How does a small protein grip a surface that mixes oily side chains with charged ones? That is the problem posed by our site on BioV, the pimelyl-ACP methyl ester esterase from Campylobacterota. Its helices and loops present aromatic rings, leucines and a methionine, interspersed with lysines, an arginine and aspartates.

Here is the target: MKICKNFFSGFCFEDECELFDDYLIQNDFTVAGFSYGAIKAFEYVLNSSFRVDKLQLFSPAFFQNFDEKFKRTQLMYFKKDEDSYIENFLKNVIYPSNKDISNYFKKGSKEELEELLTYVWEEEKLQKVLEKGVKIEVYLGAEDKIIDALKAKDFLKSYATVYYFKDKGHLL

And here is our starting minibinder, 82 residues long: QNFFFGFNDDDPNDKLFPKLVDALFDAEELAKKGKDTPELQKLLEKIKSALQELIELGDDFDEELEEEVYEVVAELKEFLNQ

The predicted pose of the binder on its target:
């Protein structure tokens, strides 16, 4: 059984870190997160007093370029039929790959969805993490159907090394 | 672009729900812009009621609810054109 140390899971995921083995650095001073988990990983590093050398953000949830109507509509559809919403969300997460993610499923909550949709990546917080000596890496797929990967890249490139993959999606 | 939206062509209520969501948002924006009249509040209550009924209906179909949705959407469109 693989244990995901220093890794924060995405919405509807648990224990999925091995999906990112092509890029993931596993040592005592690296923290990583996928999608919603990238938000949690970032906030953890921002508020932590222990040493972190590197923060790896895999397809970070990034929705501040979307308006209130988009975010509210997502939550309304989730309320209407949670299982159908999640099924379609996961199809879009997997695109364009055909990876089997069934072993990593954990039903997400409305509260988690609301948090990830409304989170704002603040330049002041990003600067504070850099000032702690943390190197930020961001991994993005151009075919991502969950976030606008180009908008995320343009915002984060001033604070992070951004790896942008032309033919990959949300799962990379 | 509906990457988060589940659009199920086999569910007749998938055609109605987006219309009510749009109507709700438009009516609420009007209320924020100072057009918060008794007429608008009554329309808001109709929209919210129809949304709740669609949620409770699930996969079932109700012709009276479908007619109500179209009537409410039409009423809002007339209100917006004032």
């Amino acid at each position: 059984m693989k244990i995901c140390k220093n890794f924060f899971s995405g919405f509807c995921f648990e224990d999925e870190c091995e999906l990112f083995d092509d890029y993931l650095i596993q040592n005592d001073f690296t923290v990583a997160g996928f999608s919603y988990g990238a938000i949690k990983a970032f906030e953890y590093v921002l508020n932590s007093s222990f040493r972190v050398d590197k923060l790896q953000l895999f397809s970070p949830a990034f929705f501040q370029n979307f308006d209130e109507k988009f975010k509210r509509t997502q939550l309304m559809y989730f309320k209407k039929d949670e299982d159908s919403y999640i099924e379609n969300f996961l199809k879009n997460v997997i695109y364009p790959s055909n990876k089997d993610i069934s072993n990593y499923f954990k039903k997400g909550s409305k509260e988690e969805l609301e948090e990830l949709l409304t989170y704002v990546w603040e330049e002041e917080k990003l600067q504070k993490v850099l000032e702690k000596g943390v190197k930020i890496e961001v991994y993005l797929g151009a075919e991502d159907k969950i976030i606008d990967a180009l908008k995320a890249k343009d915002f984060l490139k001033s604070y992070a090394t951004v790896y942008y993959f032309k033919d990959k999606g949300h799962l990379l | 672009q509906n990457f988060f939206f589940g659009f199920n062509d086999d569910d007749p209520n998938d055609k109605l729900f987006p219309k009510l969501v749009d109507a709700l948002f438009d009516a609420e924006e009007l209320a924020k812009k100072g057009k918060d009249t008794p007429e608008l509040q009554k329309l808001l209550e109709k929209i919210k009621s129809a949304l709740q009924e669609l949620i409770e209906l699930g996969d079932d179909f109700d012709e009276e609810l479908e007619e109500e949705v179209y009537e409410v959407v039409a009423e809002l469109k007339e209100f917006l054109n004032q």

Every structure and every change in binding here comes from computation, not experiment.

At the start, a binder loop sets F4 among the target's F63, F70, Y85, F89 and I146. The binder's first helix lays F17 and V21 against target M76, while its D22 and E28 pair with target K69 and R72. Each mutant is made from, and compared with, the best design so far, which we call the reference.

We begin with D22→E and F25→L, and the mutant ranks worse. In the reference, both first-helix residues meet target K69, one by a salt bridge and one by packing. A longer acid and a smaller hydrophobe may suit that lysine less well, but the mutant cannot be placed reliably on the target.

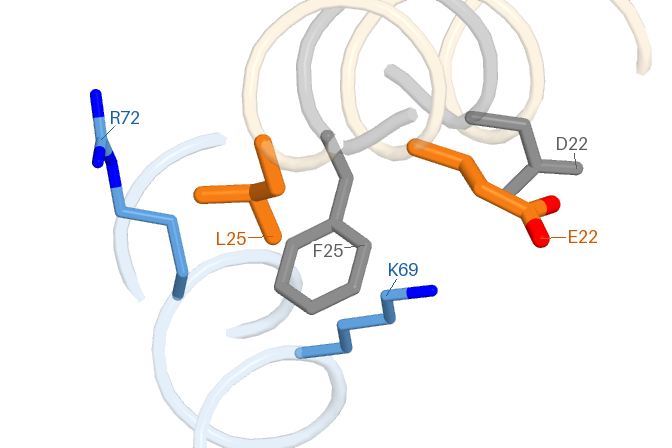
Binder F25→L and D22→E beside target K69 and R72, with old side chains in gray, new ones in orange and target residues in blue. Only one of the repeated predictions is pictured each time, with dashes for its possible hydrogen bonds; the text goes by what most predictions agree on, which may be fewer bonds.

Pairing F4→M with E28→G gives a predicted loss. The loop gives up its ring in the target's aromatic cluster, and the helix gives up the acid that pairs with target R72. Glycine also tends to loosen helices. With the new pose uncertain, either mutation could be responsible.

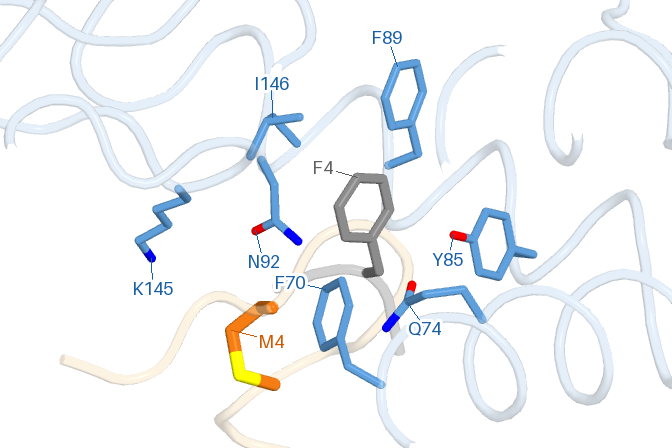
Binder F4→M among target F70, Y85, F89 and I146.

Next come N2→K, D11→S and L24→I, which rank about level with the reference. The loop loses the salt bridge from D11 to target K80, while binder Q52 gains a hydrogen bond to target K79, perhaps an even trade. The new K2 and I24 only graze the target. We keep the starting design.

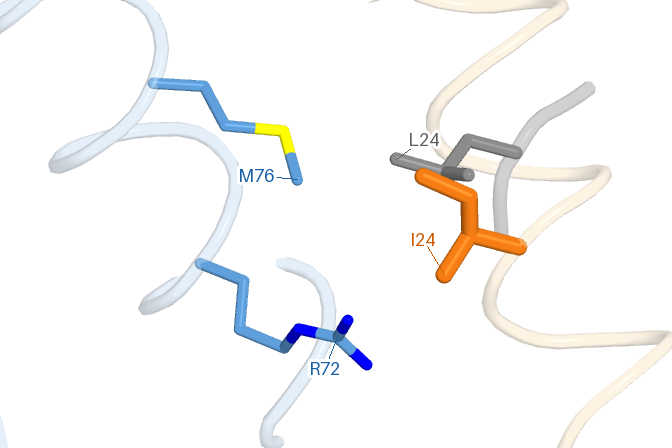
Binder L24→I near target R72 and M76.

Together, F3→M, F25→A and I55→T are predicted to destabilize the complex. Binder F3 hardly meets the target in the reference, but F25 rests on target K69, and I55, in the second helix, on target K79. Smaller or more polar residues would plausibly cover those lysine stems less well, though we have no trustworthy pose to check.

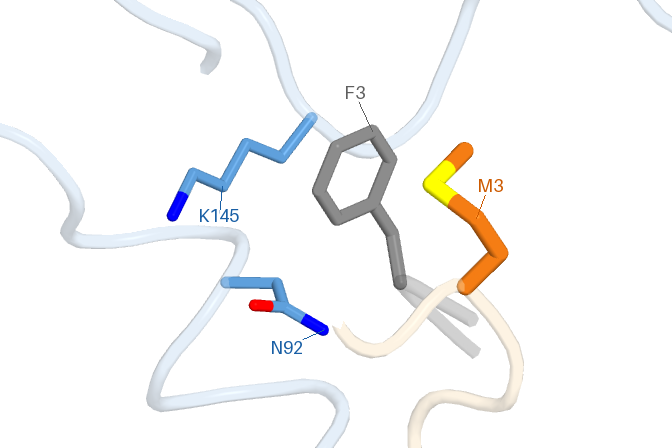
Binder F3→M, laid onto the earlier design's pose, near target N92 and K145.

The mutant carrying F4→T, F17→L and E28→K ranks worse. It removes the loop ring from the aromatic cluster and the helix ring from target M76, Y77 and K80, and puts a positive charge where an acid faced target R72. Any of these could hurt, and its position on the target is unresolved.

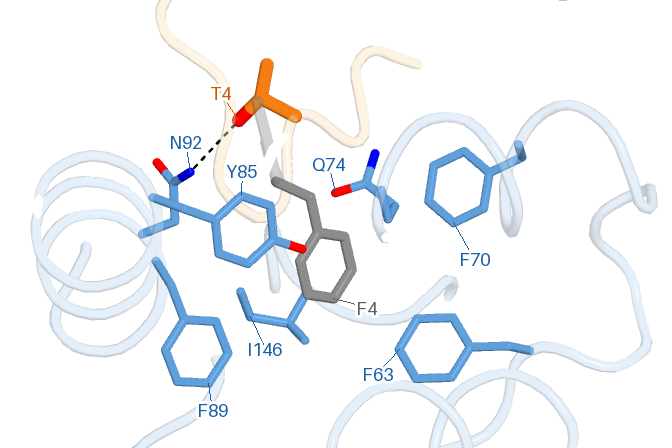
Binder F4→T with target F63, F70, Y85 and F89.

With F4→M and F5→Y, the ranking is essentially unchanged, and the reference stays. Methionine keeps position 4 hydrophobic, and tyrosine keeps a ring where F5 lay against target Q74 and Y77. The pose is doubtful, so contacts cannot explain this result, but it cautions us against blaming F4→M alone for the earlier loss.

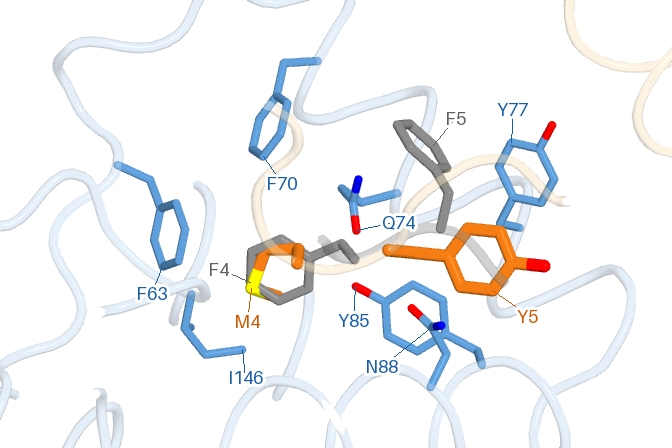
Binder F4→M and F5→Y with target F70, Q74, Y77 and Y85.

Now take F5→A, F7→L and Q52→E: a predicted gain, and our new reference. In the loop, the small A5 still touches target Y77, and L7 joins it there, whereas F7 only brushed target N88. In the second helix, E52 has no lasting partner. Smaller side chains may let the loop settle around the tyrosine, although no mutation is tested alone.

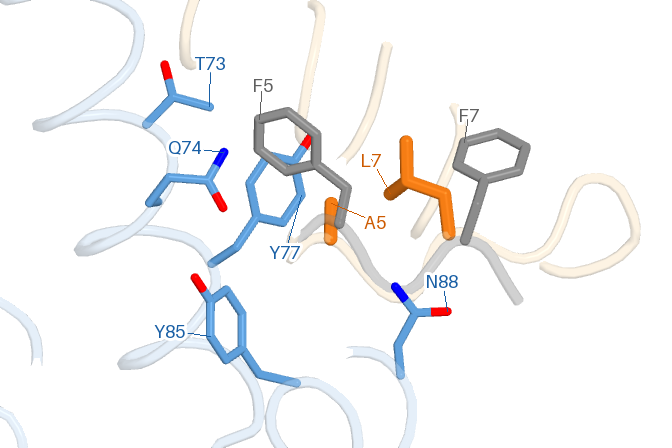
Binder F5→A and F7→L around target Q74, Y77 and N88.

Adding F3→S and E63→P is predicted to boost binding greatly, and both are carried forward. Position 3 gives up its packing on target F70, but binder A5 now reaches target F89, and the L7 backbone hydrogen-bonds to target N88. Binder D11 also ends up near the like-charged target D81. P63, in the third helix, makes no steady contact. Shedding a ring may let the loop reseat, or proline may influence the binder's fold; we cannot separate the two.

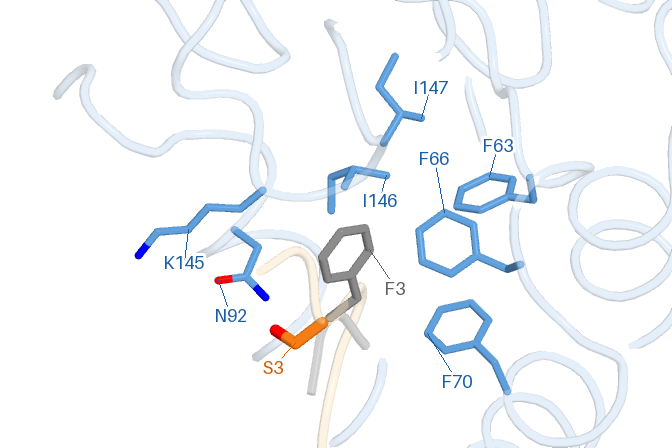
Binder F3→S near target F66, F70, N92 and K145.

The combination of S3→H and D14→N ranks better and becomes the reference. Histidine lies against target F66, F70 and D148, where serine had only glancing contacts. On the first helix, D14 had a salt bridge to target K80 but sat close to the negative D81 beside it. Neutral asparagine hydrogen-bonds to both, which plausibly relieves repulsion. The loop also trades the backbone bond from L7 to target N88 for one from N8 to target S84.

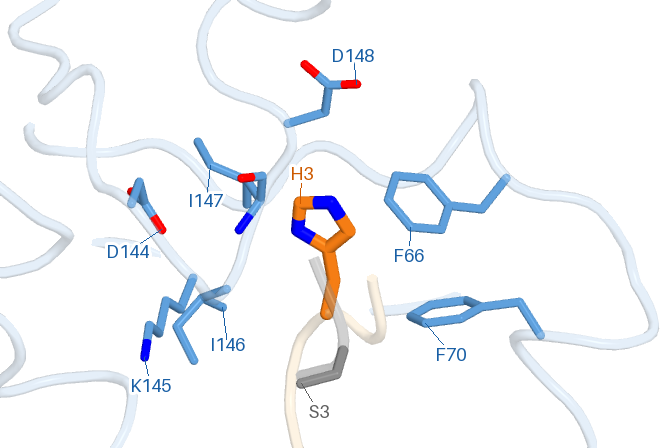
Binder S3→H with target F66, F70 and D148.

P18→I with E29→D is predicted to stabilize the complex, so we keep both first-helix mutations. Isoleucine contacts target Y77 as proline did, but offers a larger hydrophobic surface and restores a backbone NH. D29 forms a salt bridge to target K69, where the longer glutamate had no steady partner. Either could outweigh the packing lost between binder A5 and target N88.

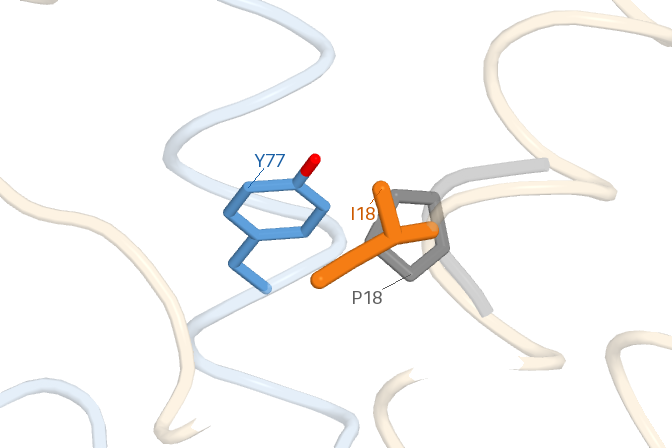
Binder P18→I beside target Y77.

Introducing H3→S and E45→A is predicted to be harmless, without displacing the reference. The histidine's packing disappears, but binder N2 steps in, touching target F66 and hydrogen-bonding to the backbone of target D144 and I147. Position 45, in the second helix, has no steady target contact either way. This suggests that N14 may have mattered more than H3 when they arrived together.

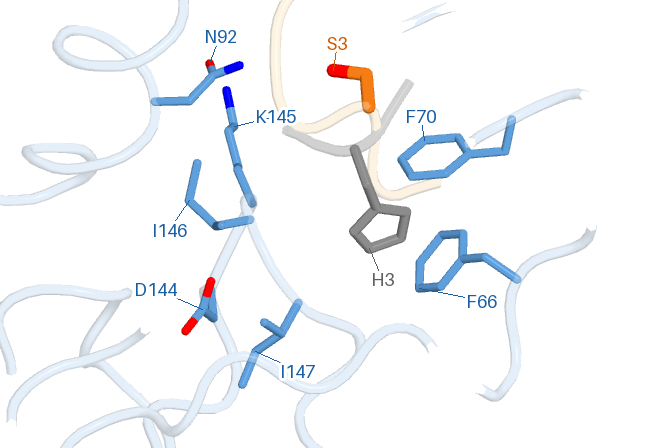
Binder H3→S near target F66, F70, D144 and I147.

For G6→A with L24→Y, we see a predicted loss. The loop's backbone bond from position 6 to target N88 survives, while helix position 24 exchanges packing on target M76 for a hydrogen bond to target R72. That polar bond may be poor payment for the hydrophobic contact, or the loop may need glycine's flexibility.

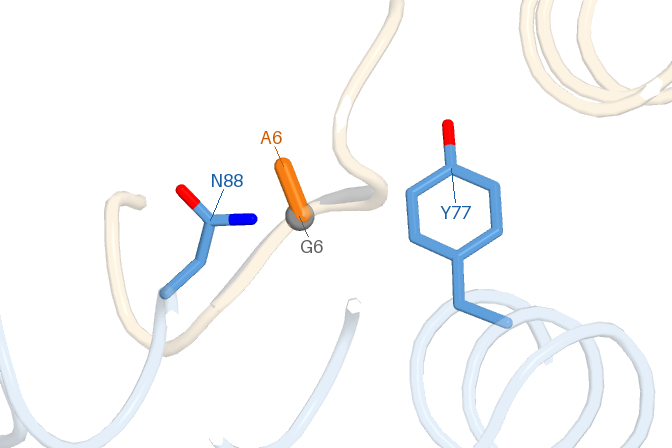
Binder G6→A with target Y77 and N88.

When H3→S comes with V73→L, the mutant ranks far worse. Since serine was tolerated before, suspicion falls on position 73 in the third helix, although neither residue there engages the target. Binder L24 leaves target M76 and I55 leaves target K79 and K80, while binder L65 and F61 move onto M76 and K80. The larger leucine may be shifting how the helices sit together.

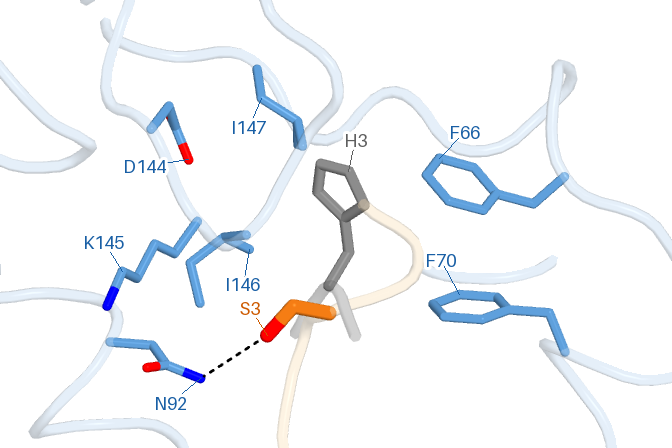
Binder H3→S beside target F70, N92 and K145.

H3→S with F79→M comes out about even, leaving the reference in place. Binder position 79, in the third helix, has no steady target contact before or after. As the histidine's packing goes, binder N2 again meets target F66, which may help compensate.

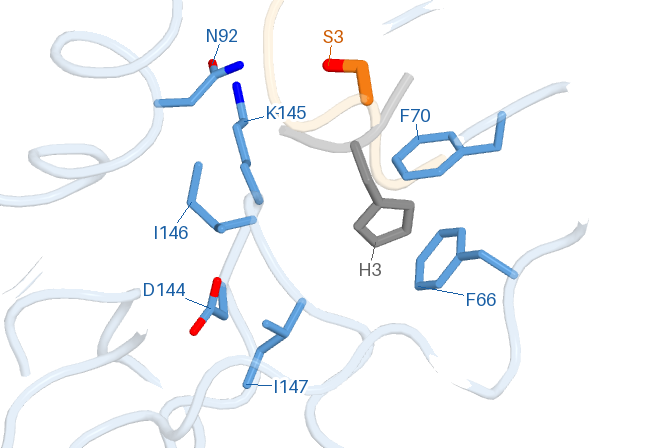
Binder H3→S with target F66, F70 and K145.

F17→W and L24→K are predicted to diminish binding sharply. Tryptophan retains the contacts with target M76, Y77 and K80, and adds a hydrogen bond to the M76 backbone. Lysine, however, abandons the leucine's packing on M76 and brings positive charge close to target R72. Binder D29 also loses its bridge to target K69. Repulsion is a likely culprit, though tryptophan's bulk could contribute.

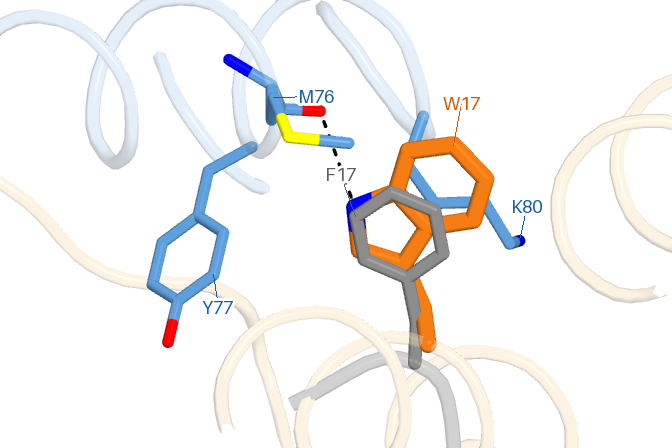
Binder F17→W against target M76, Y77 and K80.

Combining H3→Q with F25→L produces a large predicted loss. In the loop, a backbone bond to target N92 replaces the histidine's packing. On the helix, F25 spans target K69 and R72 in this reference, but leucine reaches only K69. Binder L24 and I55 lose their packing too, suggesting a wider shift of the helices.

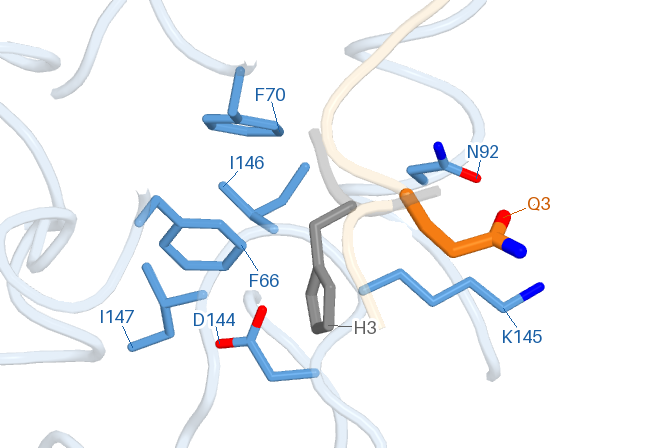
Binder H3→Q near target F66, F70 and N92.

The set H3→V, F25→L and E68→A is predicted to be very harmful. Valine likewise trades the histidine's packing for a backbone bond to target N92, and L25 again misses target R72. Position 68, in the third helix, has no steady contact in either form. Every mutant that removes the F25 ring ranks worse, which points to that ring, although it is never changed alone.

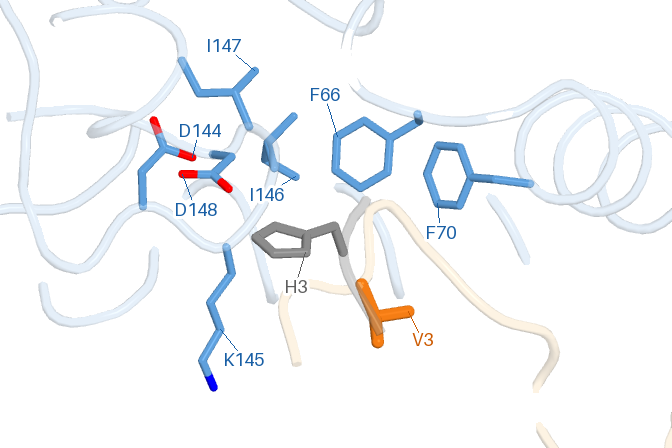
Binder H3→V with target F66, F70 and D148.

The best design overall therefore carries F3→H, F5→A, F7→L, D14→N, P18→I, E29→D, Q52→E and E63→P. It ranks far better than the start, and its interface is modelled with confidence.

Its sequence is: QNHFAGLNDDDPNNKLFIKLVDALFDAEDLAKKGKDTPELQKLLEKIKSALEELIELGDDFDPELEEEVYEVVAELKEFLNQ

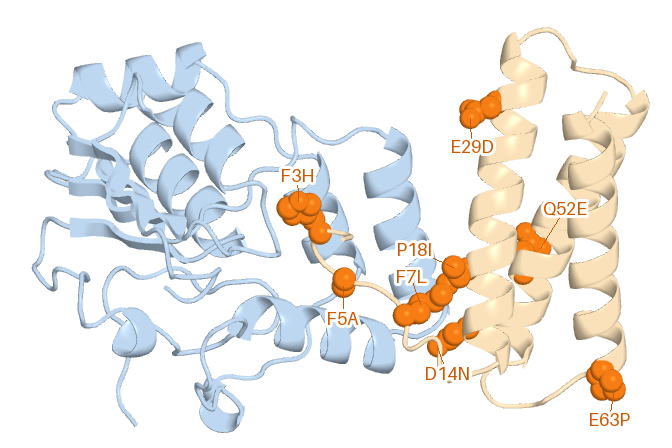
The whole final complex, with the target in pale blue, the binder in pale orange and side chains that differ from the start as orange spheres.

So what does this target want? In the binder's loop, the predictions favor a large hydrophobe at position 4, where phenylalanine nestles among target F63, Y85, F89, L113, L116, L117 and I146. They favor small residues next, A5 and G6, whose backbones bond to target Q74 and N88, followed by leucine at 7 against target Y77 and K80. Position 3 accepts histidine or serine.

Along the helices, they favor a hydrophobic face: binder F17, I18, V21, L24 and L51 over target M76 and Y77, binder I55 on target K79 and K80, and an aromatic ring at 25 across target K69 and R72. At the edges, acids at binder 28 and 29 answer target R72 and K69, while a neutral amide at 14 suits the opposite charges of target K80 and D81.

Bearing in mind that these mutations came in groups, the predictions argue against positive charge near target R72, against shrinking binder F25, against giving up the packing of binder L24 for a polar contact, and against extra bulk at binder position 73, even though it makes no steady contact with the target.